The target is the beta subunit of sulfopyruvate decarboxylase from Methanothermobacter thermautotrophicus: MMLERIEAIERITGVLEDELVICNLGFPSRELYSIRDSPRHFYMLGSMGMASSIGLGLALSQERRVVVLDGDGSILMNLGGLVTAAAQSPGNLIIVLLDNRCYATTGSQCTYADVIDLGAVAESMGFNVIRFADDLNFEQALAMDGPVFAHVPVKPGNADVPVIDLDAEEIIERFIKEVRGATED

The starting design is a helical minibinder of 93 residues: RTLPERFLAKALELGNLSTEAFRLLRQYVESGGDPEIGKQIFETNMQIREVGRQLIQMAIDGKPPPKQAAELMAVAMAAFVGPKRAERTYRES

Modelled complex:
């Protein structure tokens, strides 16, 4: 059975330890915040499409693993960013596609005849691709050599969660401190 | 100009666009979804993506030492808050 997005985020982030997490703006970030908050989480503050590019820059600038929680719309707005990430080939980058398009194309079933298969696109660019089903064991992605593209089908819709109770200044200040600490290690 | 100076200049451009995008979004909500404001938001977000991509590419092409690379990324991320935060982050590096 396909997971709700918040359930997928919980299972993914539940097995992380010191990874940096870049989370797509809006409800995905609110869902992550409601599950658990960390100074290692960067809740994107604007501009759909930039999460993967920020994730790439972080992966190249420090040694901690970077996990990007992204959506199909965001990735499609910046396919050039995926090309760059594949070309740079960072071993510590995982881009997670939380893909809700299956319900939009055929009711409760997805046929890629109606939508582009972003996992196949990422594979052709040079990503190591893993595709998850209802048994989301994210440790499998953590065991792969980067750059990893992890395809996670999710139900459309948003959980009933509150807005993030941090302002933009708090989010960036905490996160920058984590990045600076990582480079000194 | 040095790489950090060119990078800051581009990050300030991103910060100004981000501030504009937030202002337009507020106007969009207040207007009940005015399609002309929606079009401006779309266009501004296209510029943000291009400027942001250029900013990341500058860090890649410049091949800065690891500590400098991390500080440049901190400046880039701060730009999404706004140009004042980007400049403050740059000065603190």
């Amino acid at each position: 059975m396909m997971l709700e997005r918040i359930e997928a985020i919980e299972r993914i982030t539940g097995v992380l330890e010191d990874e940096l997490v870049i989370c797509n703006l809006g409800f995905p970030s609110r869902e992550l915040y409601s599950i658990r908050d960390s100074p290692r989480h960067f809740y994107m503050l604007g501009s759909m499409g930039m999460a993967s590019s920020i994730g790439l820059g972080l992966a190249l600038s420090q040694e901690r693993r970077v996990v990007v929680l992204d959506g199909d719309g965001s990735i499609l707005m910046n396919l050039g960013g995926l090309v760059t990430a594949a070309a740079q080939s960072p071993g510590n980058l995982i881009i997670v596609l939380l893909d809700n398009r299956c319900y939009a194309t055929t009711g409760s079933q997805c046929t890629y005849a109606d939508v582009i298969d972003l996992g196949a696109v990422a594979e052709s660019m040079g990503f190591n691709v893993i595709r998850f089903a209802d048994d989301l064991n994210f440790e499998q992605a953590l065991a792969m050599d980067g750059p990893v593209f992890a395809h996670v089908p999710v139900k459309p819709g948003n959980a009933d969660v509150p807005v993030i109770d941090l302002d933009a200044e708090e989010i960036i200040e905490r996160f920058i401190k984590e990045v600076r600490g990582a480079t000194e290690d | 100009r040095t790489l950090p100076e060119r990078f800051l200049a581009k990050a300030l451009e991103l910060g100004n666009l981000s501030t504009e995008a937030f202002r337009l979004l507020r106007q969009y909500v207040e207007s009940g979804g005015d399609p002309e404001i929606g079009k401006q938001i779309f266009e501004t977000n296209m510029q943000i993506r291009e400027v942001g991509r250029q900013l990341i590419q500058m860090a890649i092409d410049g091949k800065p030492p690891p500590k400098q690379a991390a500080e440049l990324m901190a400046v880039a991320m701060a730009a999404f808050v706004g140009p004042k935060r980007a400049e403050r982050t740059y000065r603190e590096s």

The site centres on a largely hydrophobic target helix carrying M50, I54 and L58. Beside it lie a loop from M44 to G49 and a patch around M77 and N78. Another target helix, from A168 to R180, mixes nonpolar and charged side chains. The binder meets this surface mainly with its second and third helices.

Structures and binding outcomes here are all computed predictions, with nothing measured. Each round is compared with the best design so far, called the reference, and every change is to the binder.

## Round 1: I56 and S93

With I56->H in helix 2 and S93->Q at the C terminus, predicted affinity decreases sharply. I56 rests against target S53, while S93 only grazes target R180. The variant cannot be placed reliably on the target, so its contacts are unknown. A polar ring may fit poorly where isoleucine sits, though the two changes are not separated.

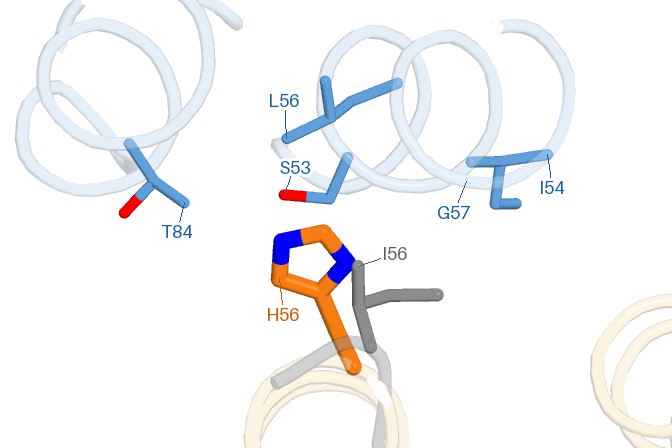
I56->H near target S53, I54 and G57, with the old side chain gray, the new one orange and target residues blue. Each close-up shows one of several predicted models, with close polar atoms joined by dashes; the discussion ignores those that don't recur across predictions.

## Round 2: R49 and R88

R49->I in helix 2 and R88->K in helix 4 come out far ahead in the prediction. I49 gives up arginine's hydrogen bond to the backbone of target M48, keeps target M50 and M77, and adds N78. K88 loses the salt bridge to target E169. Nearby, binder N45 takes over the bond to the M48 backbone.

A compact hydrophobic residue plausibly suits this methionine-lined spot better than a long charged one, but neither change is tested alone. Both enter the reference.

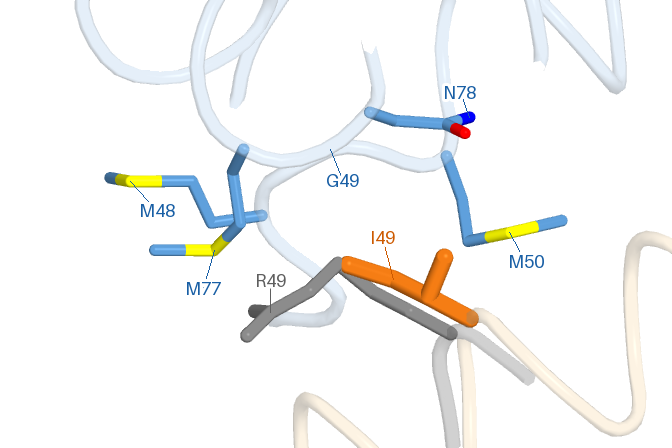
R49->I among target M48, M50, M77 and N78.

## Round 3: M73 and F80

In helix 3, M73->N and F80->V are predicted to be tolerated, with no real gain. N73 stays against target G57 and S61 but lets go of L58. The smaller V80 loses target M50 and only brushes S47 and I54. New contacts from binder N45, I48 and I56 may compensate. The reference stands.

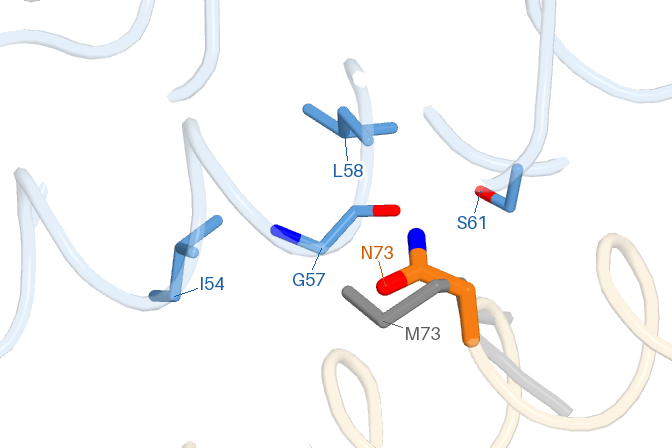
M73->N beside target G57, L58 and S61.

## Round 4: M77 and V81

Predicted affinity is much lower with M77->F and V81->Y, both in helix 3. Binder M77 occupies a hydrophobic pocket formed by target F42, I54, L58 and F175. Phenylalanine keeps these neighbours and adds target I22 and I172. Y81 extends to target F42 and L45 and hydrogen bonds to the backbone of Y43.

Meanwhile, binder R85 loses its salt bridge to target E169, gaining one to E173, and binder M73 leaves target L58. The rings may disturb how the helix sits even as they add contacts.

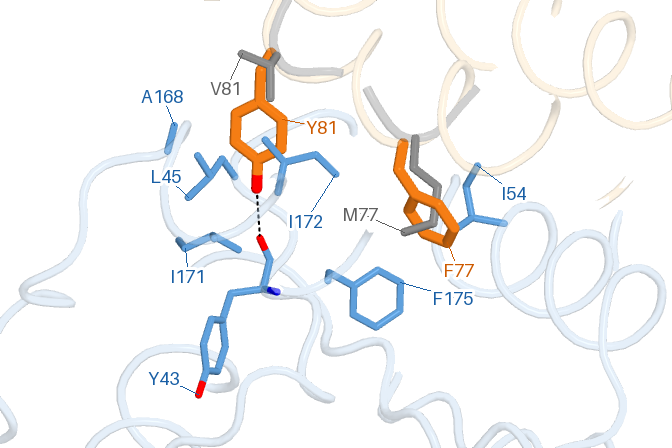
M77->F and V81->Y with target Y43, L45, I54, I172 and F175.

## Round 5: I49 and M77

The pair I49->V and M77->W is predicted to be very damaging. V49 touches target G49 and N78 but no longer reaches target M50 or M77. W77 keeps the pocket contacts and adds target V179. Valine may be too short, tryptophan too bulky, or both. As in round 4, an aromatic ring at binder position 77 accompanies a large predicted loss, with a second change clouding the cause.

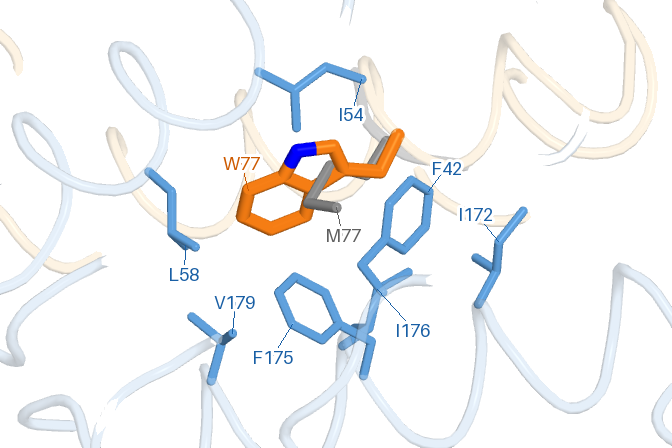
M77->W among target F42, I54, L58, F175 and V179.

## Round 6: R53

Predicted affinity increases with R53->E in helix 2. Arginine hydrogen bonds to target N78 and lies against G80. Glutamate hydrogen bonds to both target S53 and N78, and also contacts M50. Its shorter side chain appears well placed to accept bonds from the serine hydroxyl and the asparagine amide. This is a lone change, so the credit is clear, and E53 joins the reference.

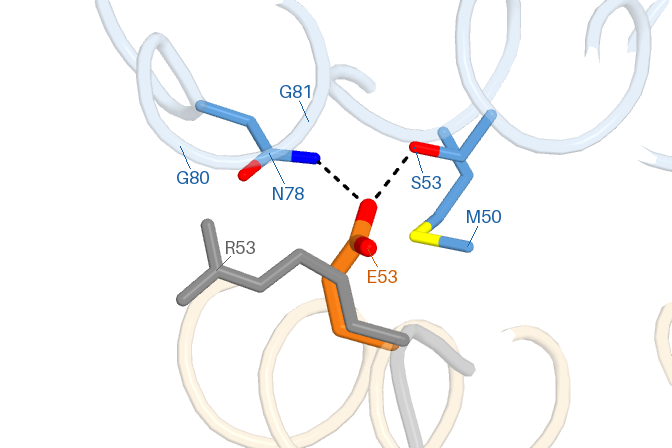
R53->E beside target M50, S53 and N78.

## Round 7: M77

M77->L leaves predicted affinity about the same. Leucine retains target F42 and F175 but loses I54 and L58, while binder M73 shifts from target I54 to L58. A medium-sized aliphatic residue seems sufficient for this pocket. The reference keeps methionine.

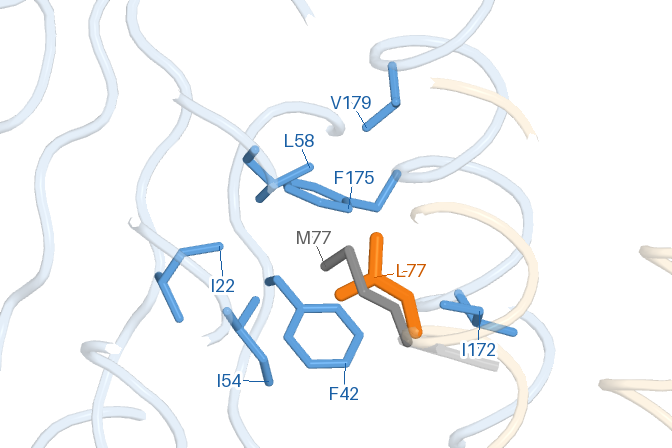
M77->L with target F42, I54, L58 and F175.

## Round 8: L25

L25->K, in helix 1, comes out level in the prediction. Neither side chain makes a lasting contact with the target, which fits the lack of effect. The reference is unchanged.

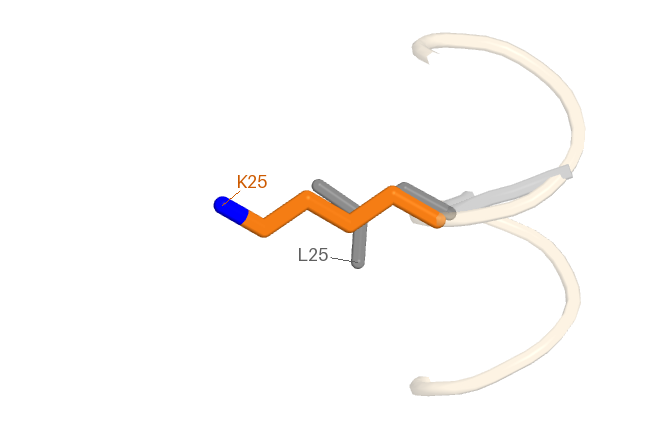
L25->K, with no target residue near enough to draw.

## Round 9: F22 and A76

Together, F22->R in helix 1 and A76->F in helix 3 make little difference to predicted affinity. F22 lies against target L45 and G46, which arginine only skims. F76 reaches target M50 and I54, where alanine has no stable contact. Packing gained in one place may offset packing lost in the other. Neither change is kept.

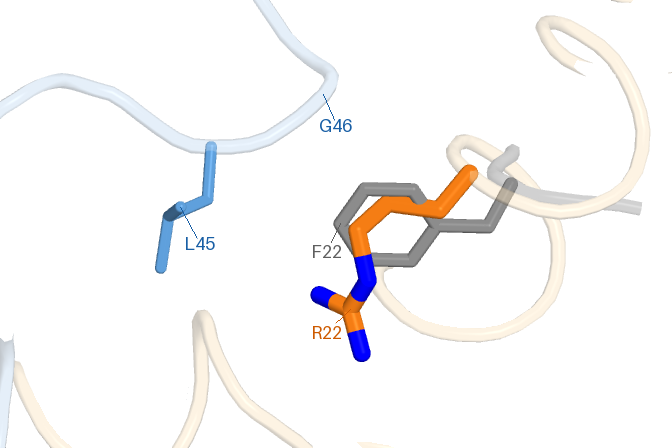
F22->R next to target L45 and G46.

## Round 10: N45 and E71

N45->I in helix 2 and E71->W in helix 3 fall far behind in the prediction. N45 touches target S47, M48 and M77 and hydrogen bonds to the M48 backbone. Isoleucine, whose side chain cannot form that bond, keeps only target M77. W71 leans on target R180 but gives up the salt bridge. Either lost polar interaction could contribute to the drop.

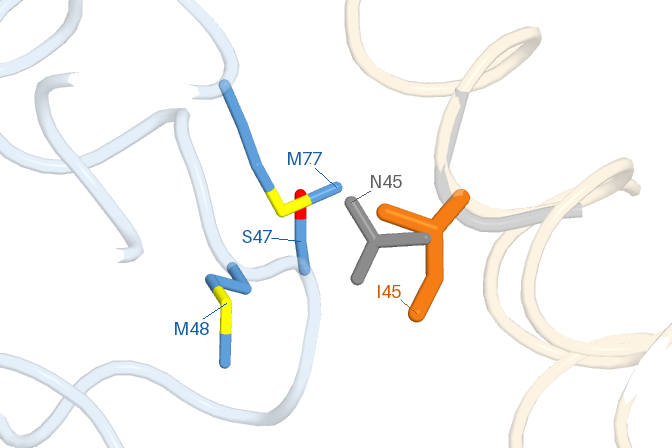
N45->I near target S47, M48 and M77.

## Round 11: A70

Predicted affinity decreases with A70->G in helix 3. Alanine lightly touches target S61, V179 and T183, and glycine grazes only S61. Farther away, binder F22 and N45 also lose contacts. Such light local packing hardly explains the result, but glycine tends to destabilize helices and may loosen this one.

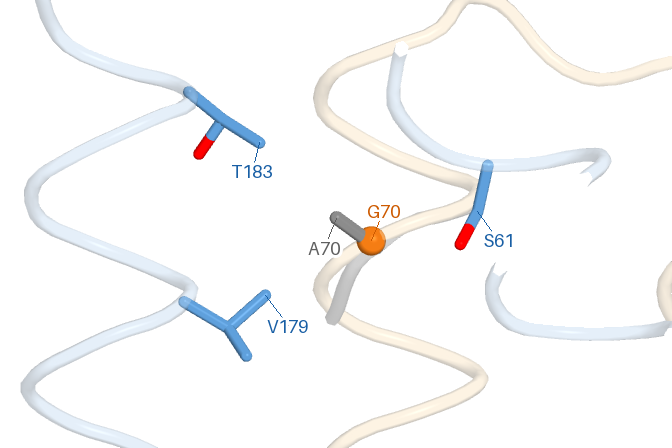
A70->G with target S61, V179 and T183.

## Round 12: M77 and R85

Combining M77->L with R85->Y in helix 4 is predicted to be damaging. R85 forms salt bridges with target E169 and E173 and lies along I172, whereas tyrosine merely touches E169. L77 now holds only target F175. Since M77->L alone is tolerated in round 7, the loss of positive charge is the likelier cause, perhaps compounded by looser packing in the pocket.

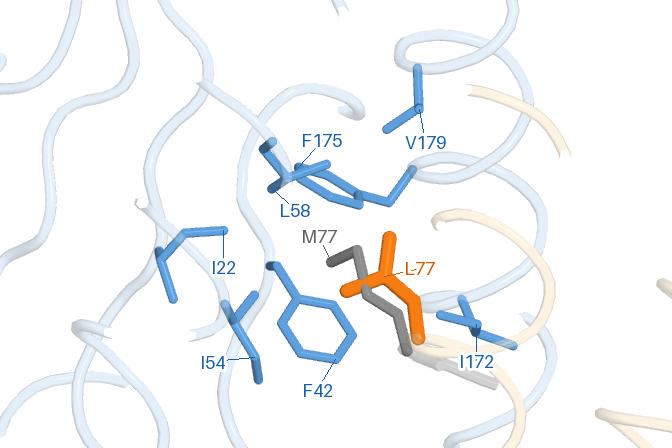
M77->L among target F42, I54, I172 and F175.

## Round 13: N45 and G52

With N45->V and G52->F in helix 2, predicted affinity is lower. Like isoleucine, V45 keeps only target M77 and loses the backbone hydrogen bond. G52 scarcely meets target M50, while phenylalanine presses against M50, S53 and I54. Binder F22 and I48 also lose contacts with the target loop. The missing bond or the added bulk could be responsible.

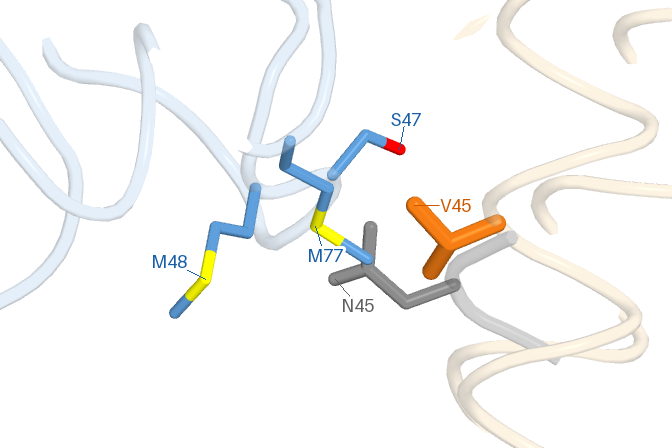
N45->V beside target S47, M48 and M77.

## Round 14: N45

N45->W is predicted to be tolerated, finishing about even with the reference. Tryptophan keeps target S47, M48 and M77, and hydrogen bonds to the backbone of G46 in place of M48. Alongside rounds 10 and 13, this suggests that bonding to the loop backbone matters more here than size, although those rounds each include another change. N45 stays.

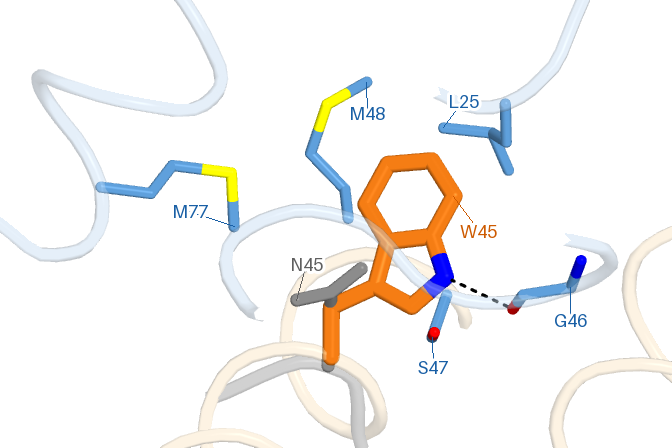
N45->W with target G46, S47, M48 and M77.

## Round 15: A21 and L25

Predicted affinity is slightly higher with A21->L and L25->K in helix 1. Alanine only just reaches target G46, whereas leucine settles against G46 and S47. K25 now hydrogen bonds to the backbone of target G46, a contact absent in round 8. Because lysine alone has no clear effect there, the small gain seems to need L21, either for its own packing or to help position K25. Both changes are kept.

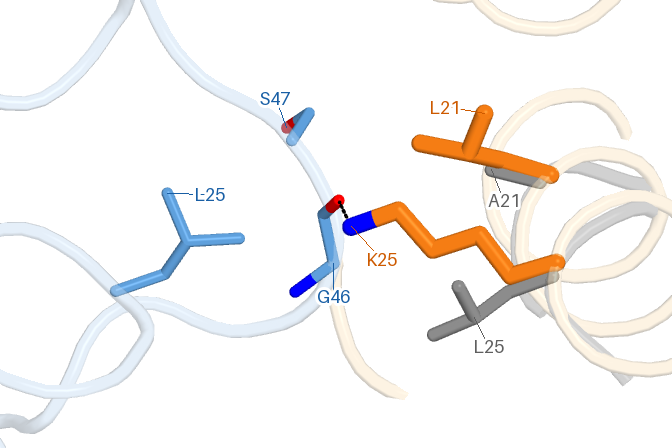
A21->L and L25->K near target G46 and S47.

## What the target wants

The best design overall carries A21->L, L25->K, R49->I, R53->E and R88->K, and its predicted affinity is far higher than that of the start, with a confidently modelled interface. Its sequence is: RTLPERFLAKALELGNLSTELFRLKRQYVESGGDPEIGKQIFETNMQIIEVGEQLIQMAIDGKPPPKQAAELMAVAMAAFVGPKRAEKTYRES

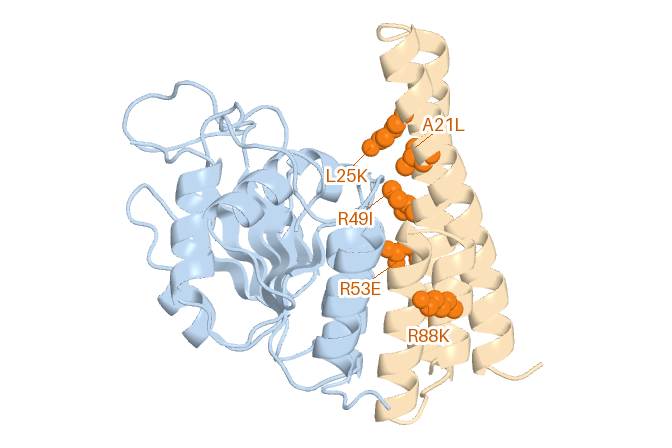
The final complex, with the target pale blue, the binder pale orange and side chains that differ from the start as orange spheres.

The predictions favor a hydrophobic core of moderately sized side chains. Binder I49 sits by target M50 and M77, binder I56 meets target S53, and methionine or leucine at binder position 77 faces target F42 and F175. Binder positions 22, 73 and 80 add packing but appear more forgiving, at least in the pairs tried.

Around that core, the predictions favor specific polar partners: glutamate at binder position 53 for target S53 and N78, a hydrogen bond donor at 45 for the target loop backbone, and arginine at 85 for target E169. Binder E71 may help by pairing with target R180, and binder L21 with K25 adds a little at the loop.

The changes to avoid are glycine at binder position 70 and, on the less certain evidence of paired changes, histidine at 56, aromatic rings at 77, 81 or 85, and isoleucine or valine at 45.